# Mutations in a nanobody against a thiol-disulfide oxidoreductase

The target was a thiol-disulfide oxidoreductase from Alphaproteobacteria.

Target sequence: MTHEIQVLYNARCPVCRAEIAHYAGYVDAHGLPVIFQDLNAGGLEHWGISADQAARRLHVRQNDRVLSGVDAFAALWAALPRYRWAARIVALPGLRQVASLIYERVLAPRLYARHLAREAKRAAS

Starting nanobody, numbered sequentially along the chain: QLQLVESGGGLVQAGGSMRLSCAASRNSYNYYMGWHRQAPGKQRELVAKIFNDTTDYADSVKGRFTISRDNTKNTVYLQMNSLKVEDTAVYYCAALSEIYGLDYWGQGTQVTVSS

All structures and binding outcomes were predicted by computer, and none was measured.

## Asn30 to Ile, Tyr31 to Arg

The first candidate put a branched hydrocarbon and a positive charge into the binder's CDR1. The starting design, which served as the reference, had no reliable placement on the target, so its contacts were unknown. The candidate scored below it.

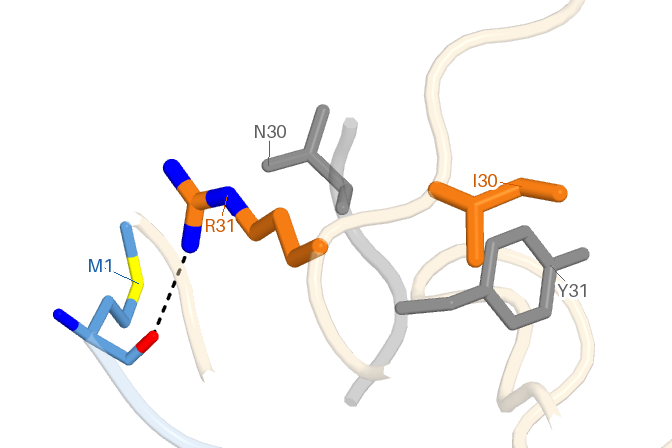
Asn30 to Ile and Tyr31 to Arg are overlaid near target Met1, with old side chains gray, new ones orange and target residues blue. Only one of the repeated predictions is pictured each time, with dashes for its possible hydrogen bonds; the text goes by what most predictions agree on, which may be fewer bonds.

## Phe51 to Ile, Ile99 to Val

Two hydrophobic binder residues, in CDR2 and CDR3, became smaller. Computed binding went down. Lost nonpolar surface may have mattered, but no dependable structure could confirm it.

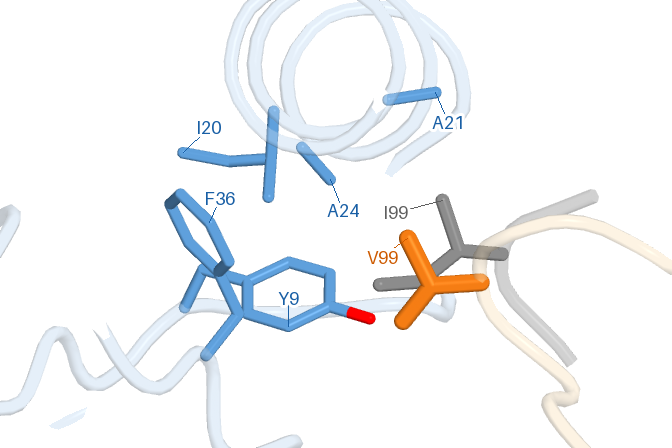
Ile99 to Val is shown with target Tyr9, Ile20, Ala21, Ala24 and Phe36.

## Asn30 to His, Tyr31 to Thr

In CDR1, an imidazole replaced an amide and a small alcohol replaced a phenol. The calculation disfavored the pair, and the binder's placement remained uncertain.

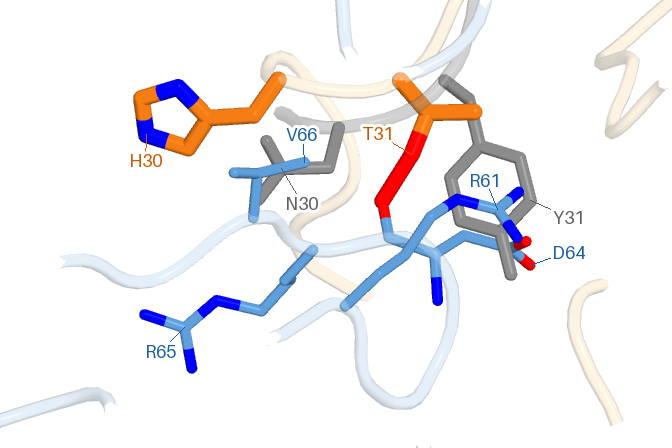
Asn30 to His and Tyr31 to Thr are overlaid near target Arg61, Asp64, Arg65 and Val66.

## Asn30 to Ile, Asn52 to Gln, Glu98 to Ser

This candidate removed an amide from CDR1, lengthened one in CDR2 and took a negative charge from CDR3. The combination was computed to be unfavorable, with no trustworthy contacts to explain why.

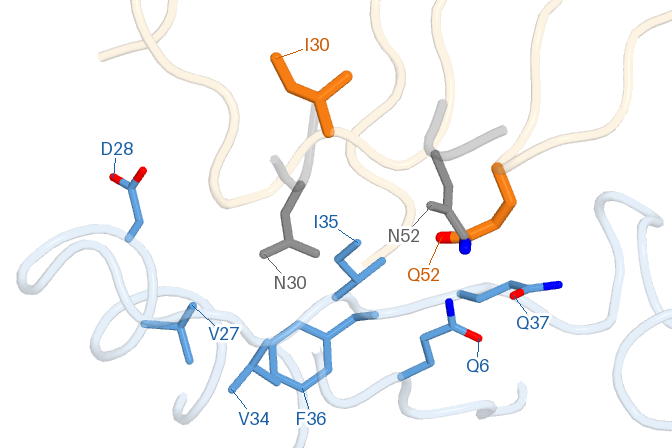
Asn52 to Gln and Asn30 to Ile appear with target Gln6, Asp28 and Val34 through Gln37.

## Tyr29 to Phe, Tyr32 to Asn, Glu98 to Ser

One CDR1 tyrosine lost its hydroxyl and another became a small amide, while CDR3 lost a carboxylate. Computed binding hardly moved, and the reference was kept.

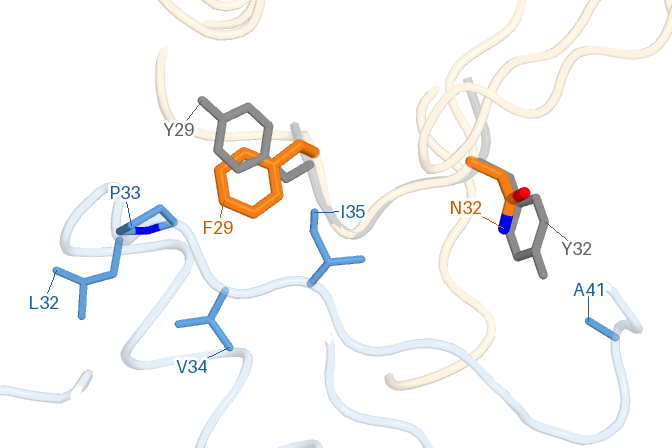
Tyr29 to Phe and Tyr32 to Asn appear with target Leu32 through Ile35 and Ala41.

## Tyr29 to Phe, Leu96 to Asp, Tyr100 to His

The same CDR1 hydroxyl was removed as an acid and an imidazole entered CDR3. Despite the added charge, the candidate scored about level with the reference and was set aside.

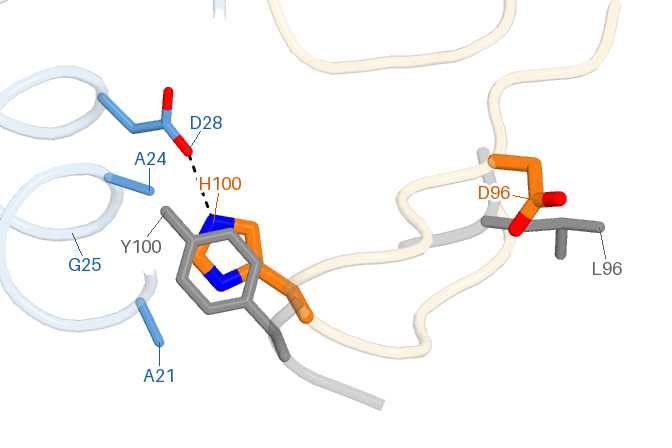
Tyr100 to His and Leu96 to Asp are shown with target Ala21, Ala24, Gly25 and Asp28.

## Asn30 to Phe, Asn52 to Tyr

Aromatic rings replaced asparagines in CDR1 and CDR2. This was disfavored by the calculation, perhaps because of the added bulk or the loss of hydrogen-bonding amides.

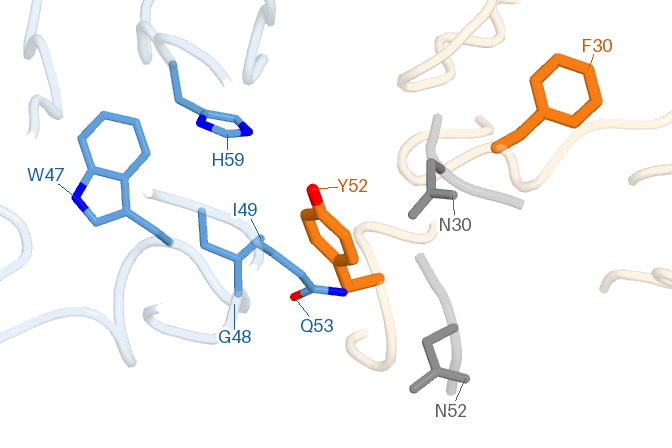
Asn52 to Tyr and Asn30 to Phe are overlaid near target Trp47, Ile49, Gln53 and His59.

## Tyr29 to Phe, Ser97 to Asn, Tyr100 to His

Phenylalanine in CDR1 and histidine in CDR3 were now combined with a CDR3 amide. The calculation was essentially indifferent, and the reference stood.

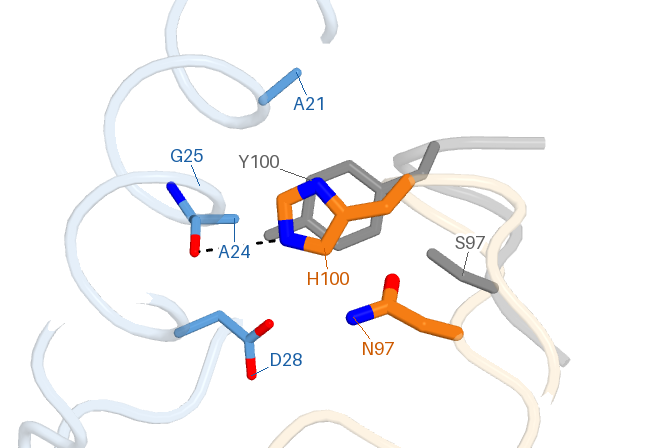
Tyr100 to His and Ser97 to Asn appear with target Ala21, Ala24, Gly25 and Asp28.

## Ile99 to Tyr, Tyr100 to Asn

These mutations effectively moved a tyrosine one place earlier in CDR3 and left an amide behind. Computed binding stayed about the same, and neither was retained.

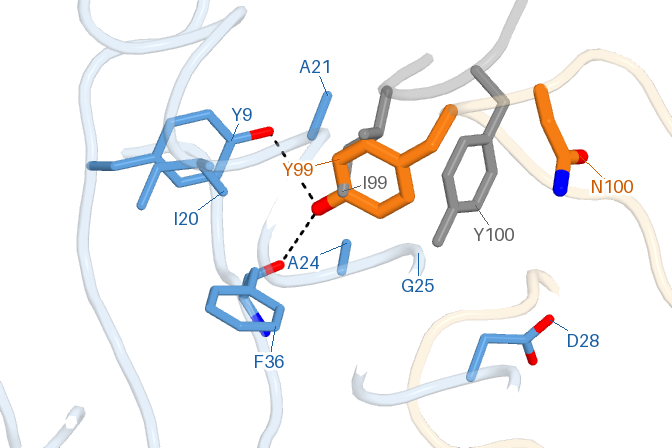
Ile99 to Tyr and Tyr100 to Asn are shown with target Tyr9, Ala21, Ala24, Asp28 and Phe36.

## Asn52 to Gln, Ile99 to Val

A CDR2 amide grew by one carbon, and a CDR3 hydrocarbon shrank by one. Conservative as both mutations were, the candidate scored below the reference. Side-chain length may have mattered at either position.

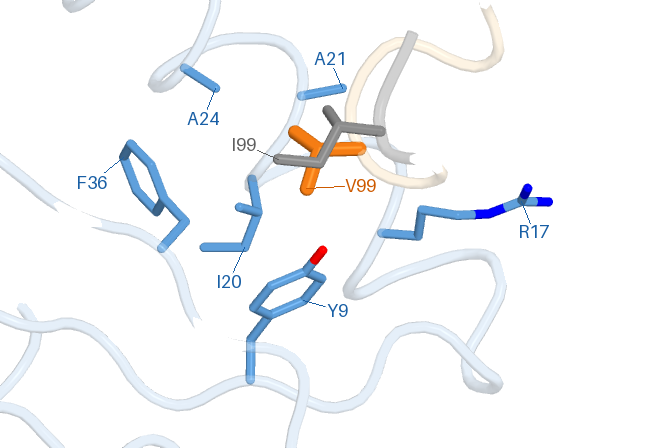
Ile99 to Val appears with target Tyr9, Arg17, Ile20, Ala21, Ala24 and Phe36.

## Asn30 to Leu, Ile99 to Tyr

CDR1 exchanged an amide for a hydrocarbon of similar shape, and CDR3 gained a ring. Computed binding went down. The same tyrosine had appeared in a neutral candidate, which cast suspicion on the leucine without isolating it.

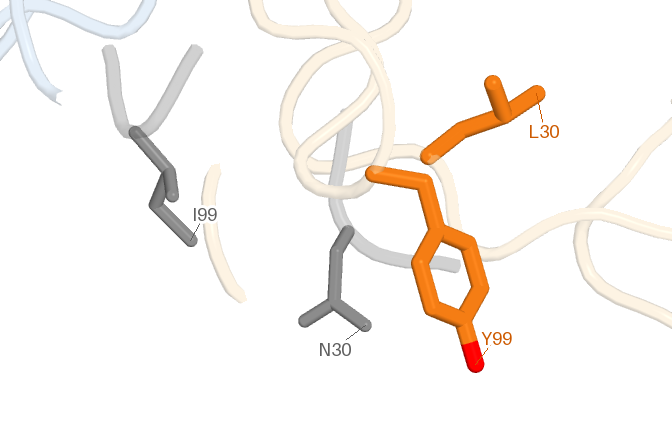
Asn30 to Leu and Ile99 to Tyr are overlaid, with no target residue near enough to draw.

## Tyr29 to Pro, Asn30 to Asp, Tyr32 to Phe

Within CDR1, these mutations restricted the backbone, added a negative charge and removed a hydroxyl. They were computed to be unfavorable, though the modelled complex was too uncertain to supply a reason.

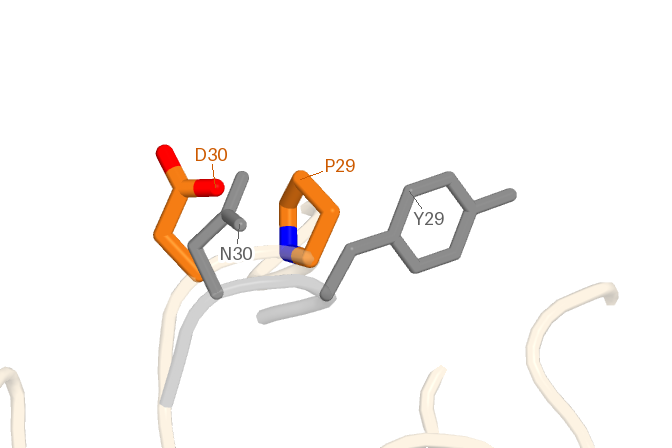
Asn30 to Asp and Tyr29 to Pro are overlaid, with no target residue within drawing range.

## Tyr29 to Arg, Asn30 to Ile, Tyr100 to Phe

CDR1 received a cation beside a branched hydrocarbon, while a CDR3 ring lost its hydroxyl. The candidate scored below the reference, and the individual contributions could not be separated.

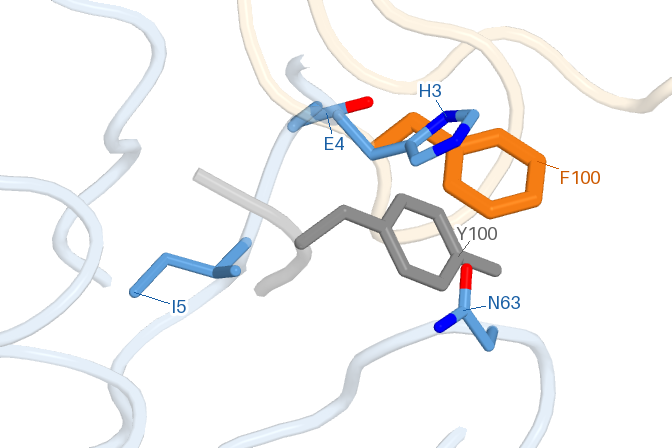
Tyr100 to Phe is overlaid near target His3, Glu4, Ile5 and Asn63.

## Asn30 to Trp, Asn52 to Gly, Tyr100 to Arg

This candidate added bulk to CDR1, flexibility to CDR2 and positive charge to CDR3. The calculation disfavored it, like every earlier candidate that replaced binder Asn30 or Asn52. That pattern suggested a role for the amides, although neither had been mutated alone.

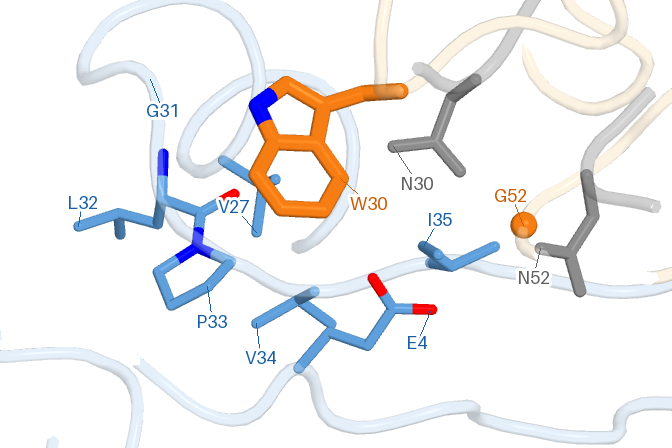
Asn30 to Trp and Asn52 to Gly appear with target Glu4, Val27 and Gly31 through Ile35.

## Asp53 to Glu, Thr54 to Ile

In CDR2, an acidic side chain was lengthened and its neighbour became hydrophobic. Neither original residue had contacts that could be assigned. Computed binding went up, and this candidate became the reference.

The binder could now be placed on the target. Its Glu53 lay against target His46 and hydrogen-bonded to it, while its Ile54 rested on target Gln37 and Gly43. The longer acid plausibly reached the histidine more easily, and isoleucine may have suited the backbone surface left open by glycine. Either mutation, or both, could have produced the gain.

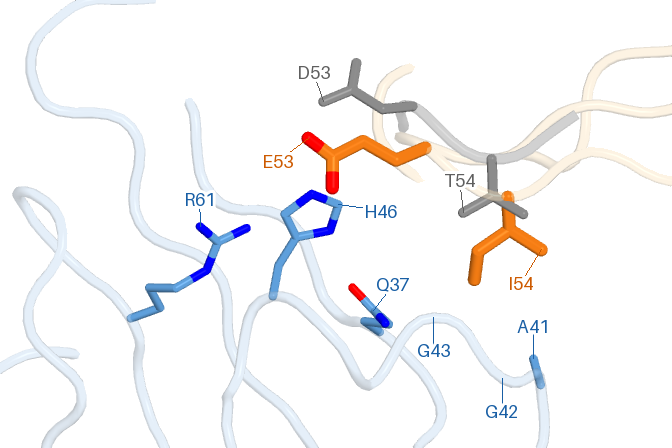
Thr54 to Ile and Asp53 to Glu are shown with target Gln37, Gly43, His46 and Arg61.

## Ser28 to Ile, Tyr100 to Phe

Binder Ser28, in CDR1, had no persistent target contact before becoming isoleucine. Binder Tyr100, which lost its hydroxyl here, had lain against target Ala24 and Asp28 and hydrogen-bonded to the Ala24 backbone. The candidate scored above the reference and replaced it.

Binder Ile28 likewise found no lasting partner. Phe100 gave up the hydrogen bond but covered Ala24, Gly25 and Asp28 on a target helix, and binder Tyr29 gained contact with target Glu4 and Ile35. A nonpolar ring may have suited the flat alanine and glycine surface, or Ile28 may have helped indirectly by repositioning CDR1.

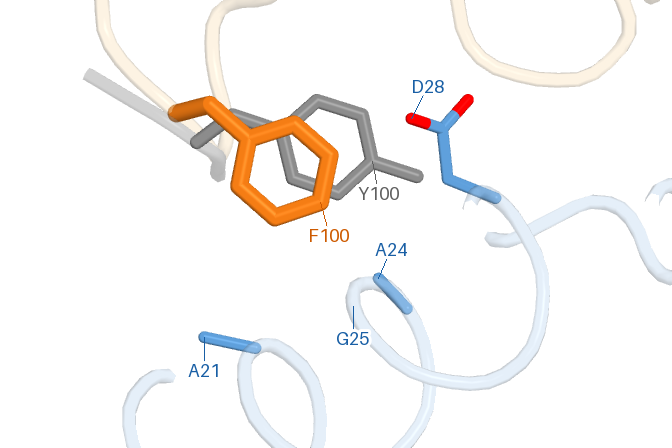
Tyr100 to Phe appears with target Ala21, Ala24, Gly25 and Asp28.

## Tyr29 to Phe, Phe100 to Tyr

A hydroxyl was removed from CDR1 and another restored to CDR3. Binder Tyr29 had touched target Glu4, Leu32, Pro33 and Ile35, and binder Phe100 had touched target Ala24, Gly25 and Asp28. Computed binding went down sharply, so the reference was kept.

Phe29 retained only target Pro33 and Ile35. Tyr100 recovered its hydrogen bond to target Ala24 but touched only that residue, and binder Asn27 lost its hydrogen bond to the backbone of target Asp28. The recovered bond apparently could not offset reduced contact across both loops, although neither mutation could be blamed alone.

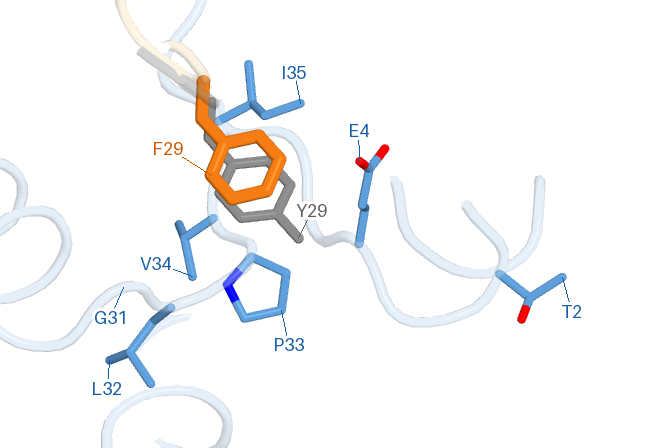
Tyr29 to Phe is shown with target Glu4, Leu32, Pro33 and Ile35.

## Arg26 to Leu, Tyr29 to Leu, Tyr31 to Phe

These mutations made the binder's CDR1 less polar. Arg26 had formed a salt bridge with target Asp28, Tyr31 had only grazed that residue, and Tyr29 had spanned target Glu4, Leu32, Pro33 and Ile35. The candidate was disfavored by the calculation and dropped.

Neither Leu26 nor Phe31 held a stable contact, and Leu29 reached only target Pro33 and Ile35. Binder Ile99 gained contact with target Phe36, but binder Phe100 left target Asp28. Hydrogen bonds from binder Asn27 to the target Asp28 backbone and from binder Asn52 to target Gln37 also disappeared. The lost polar interactions probably outweighed the new packing.

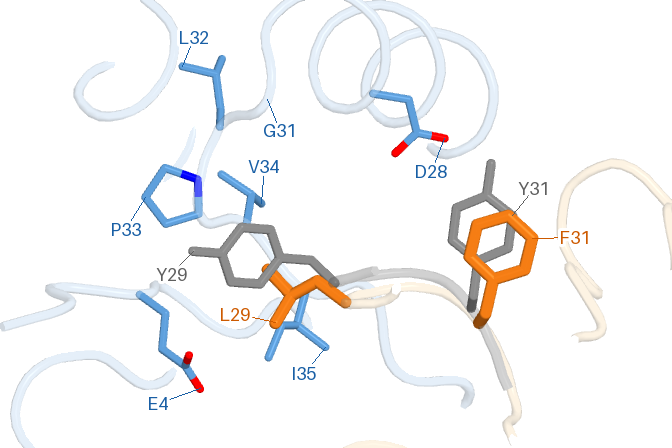
Tyr29 to Leu and Tyr31 to Phe appear with target Glu4, Asp28, Leu32, Pro33 and Ile35.

## Thr55 to Ile, Ser97 to Asn, Glu98 to Lys

This candidate added a hydrocarbon to CDR2, and an amide and a charge reversal to CDR3. Binder Thr55 and Ser97 had no consistent target partners, whereas Glu98 sat near target Asp38, another negative charge. The calculation favored the candidate, and all three mutations were retained.

None of the new side chains steadily touched the target. Binder Ile99 gained contact with target Phe36, while binder Phe100 gained target Ala21 and lost Asp28. Relief of charge repulsion may have let CDR3 settle differently, but the lysine's contribution was not isolated.

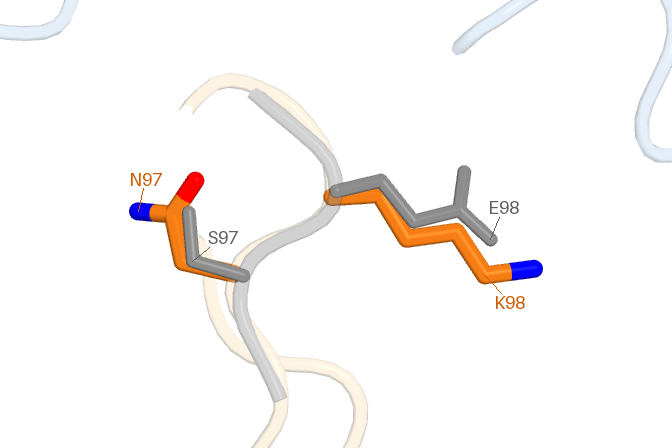
Glu98 to Lys and Ser97 to Asn are shown, with no target residue close enough to include.

## The combined mutations and the target's preferences

That last candidate was the best overall. It carried Ser28 to Ile, Asp53 to Glu, Thr54 to Ile, Thr55 to Ile, Ser97 to Asn, Glu98 to Lys and Tyr100 to Phe. It scored far above the starting design, with an interface predicted at moderate confidence.

Final sequence: QLQLVESGGGLVQAGGSMRLSCAASRNIYNYYMGWHRQAPGKQRELVAKIFNEIIDYADSVKGRFTISRDNTKNTVYLQMNSLKVEDTAVYYCAALNKIFGLDYWGQGTQVTVSS

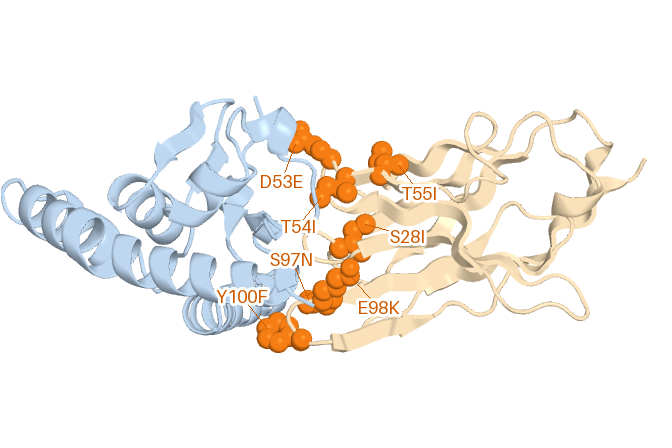
The whole final complex is shown with the target pale blue, the binder pale orange and side chains that differ from the start as orange spheres.

The predictions favored polar contacts from the binder's CDR1. Arg26 paired with target Asp28, Asn27 hydrogen-bonded to that residue's backbone, and Asn30 bonded to the backbone of target strand residues Val34 and Phe36. Tyrosine at position 29 covered more of the target than phenylalanine or leucine did. Framework Asn71 added a hydrogen bond to target Glu4.

In CDR2, the favored design mixed hydrophobic and polar side chains. Phe51 lay along target Ile35 through Gln37, and Asn52 hydrogen-bonded to target Gln6 and Gln37. Glu53 rested on target His46 and formed a salt bridge with target Arg61, while Ile54 covered target Gln37 and the Ala41 through Gly43 loop. CDR3 supplied nonpolar packing, with Ile99 on target Ala21, Ala24 and Phe36, and Phe100 on target Ala21, Ala24 and Gly25.

Because mutations always came in groups, preferences at single positions remained inferences. Within that limit, the predictions favored a long acid at binder position 53 and hydrophobic side chains at 51, 54, 99 and 100. They argued against replacing binder Asn30 or Asn52, shrinking Phe51 or Ile99, stripping the polar groups from Arg26 and Tyr29, or leaving an acid beside target Asp38.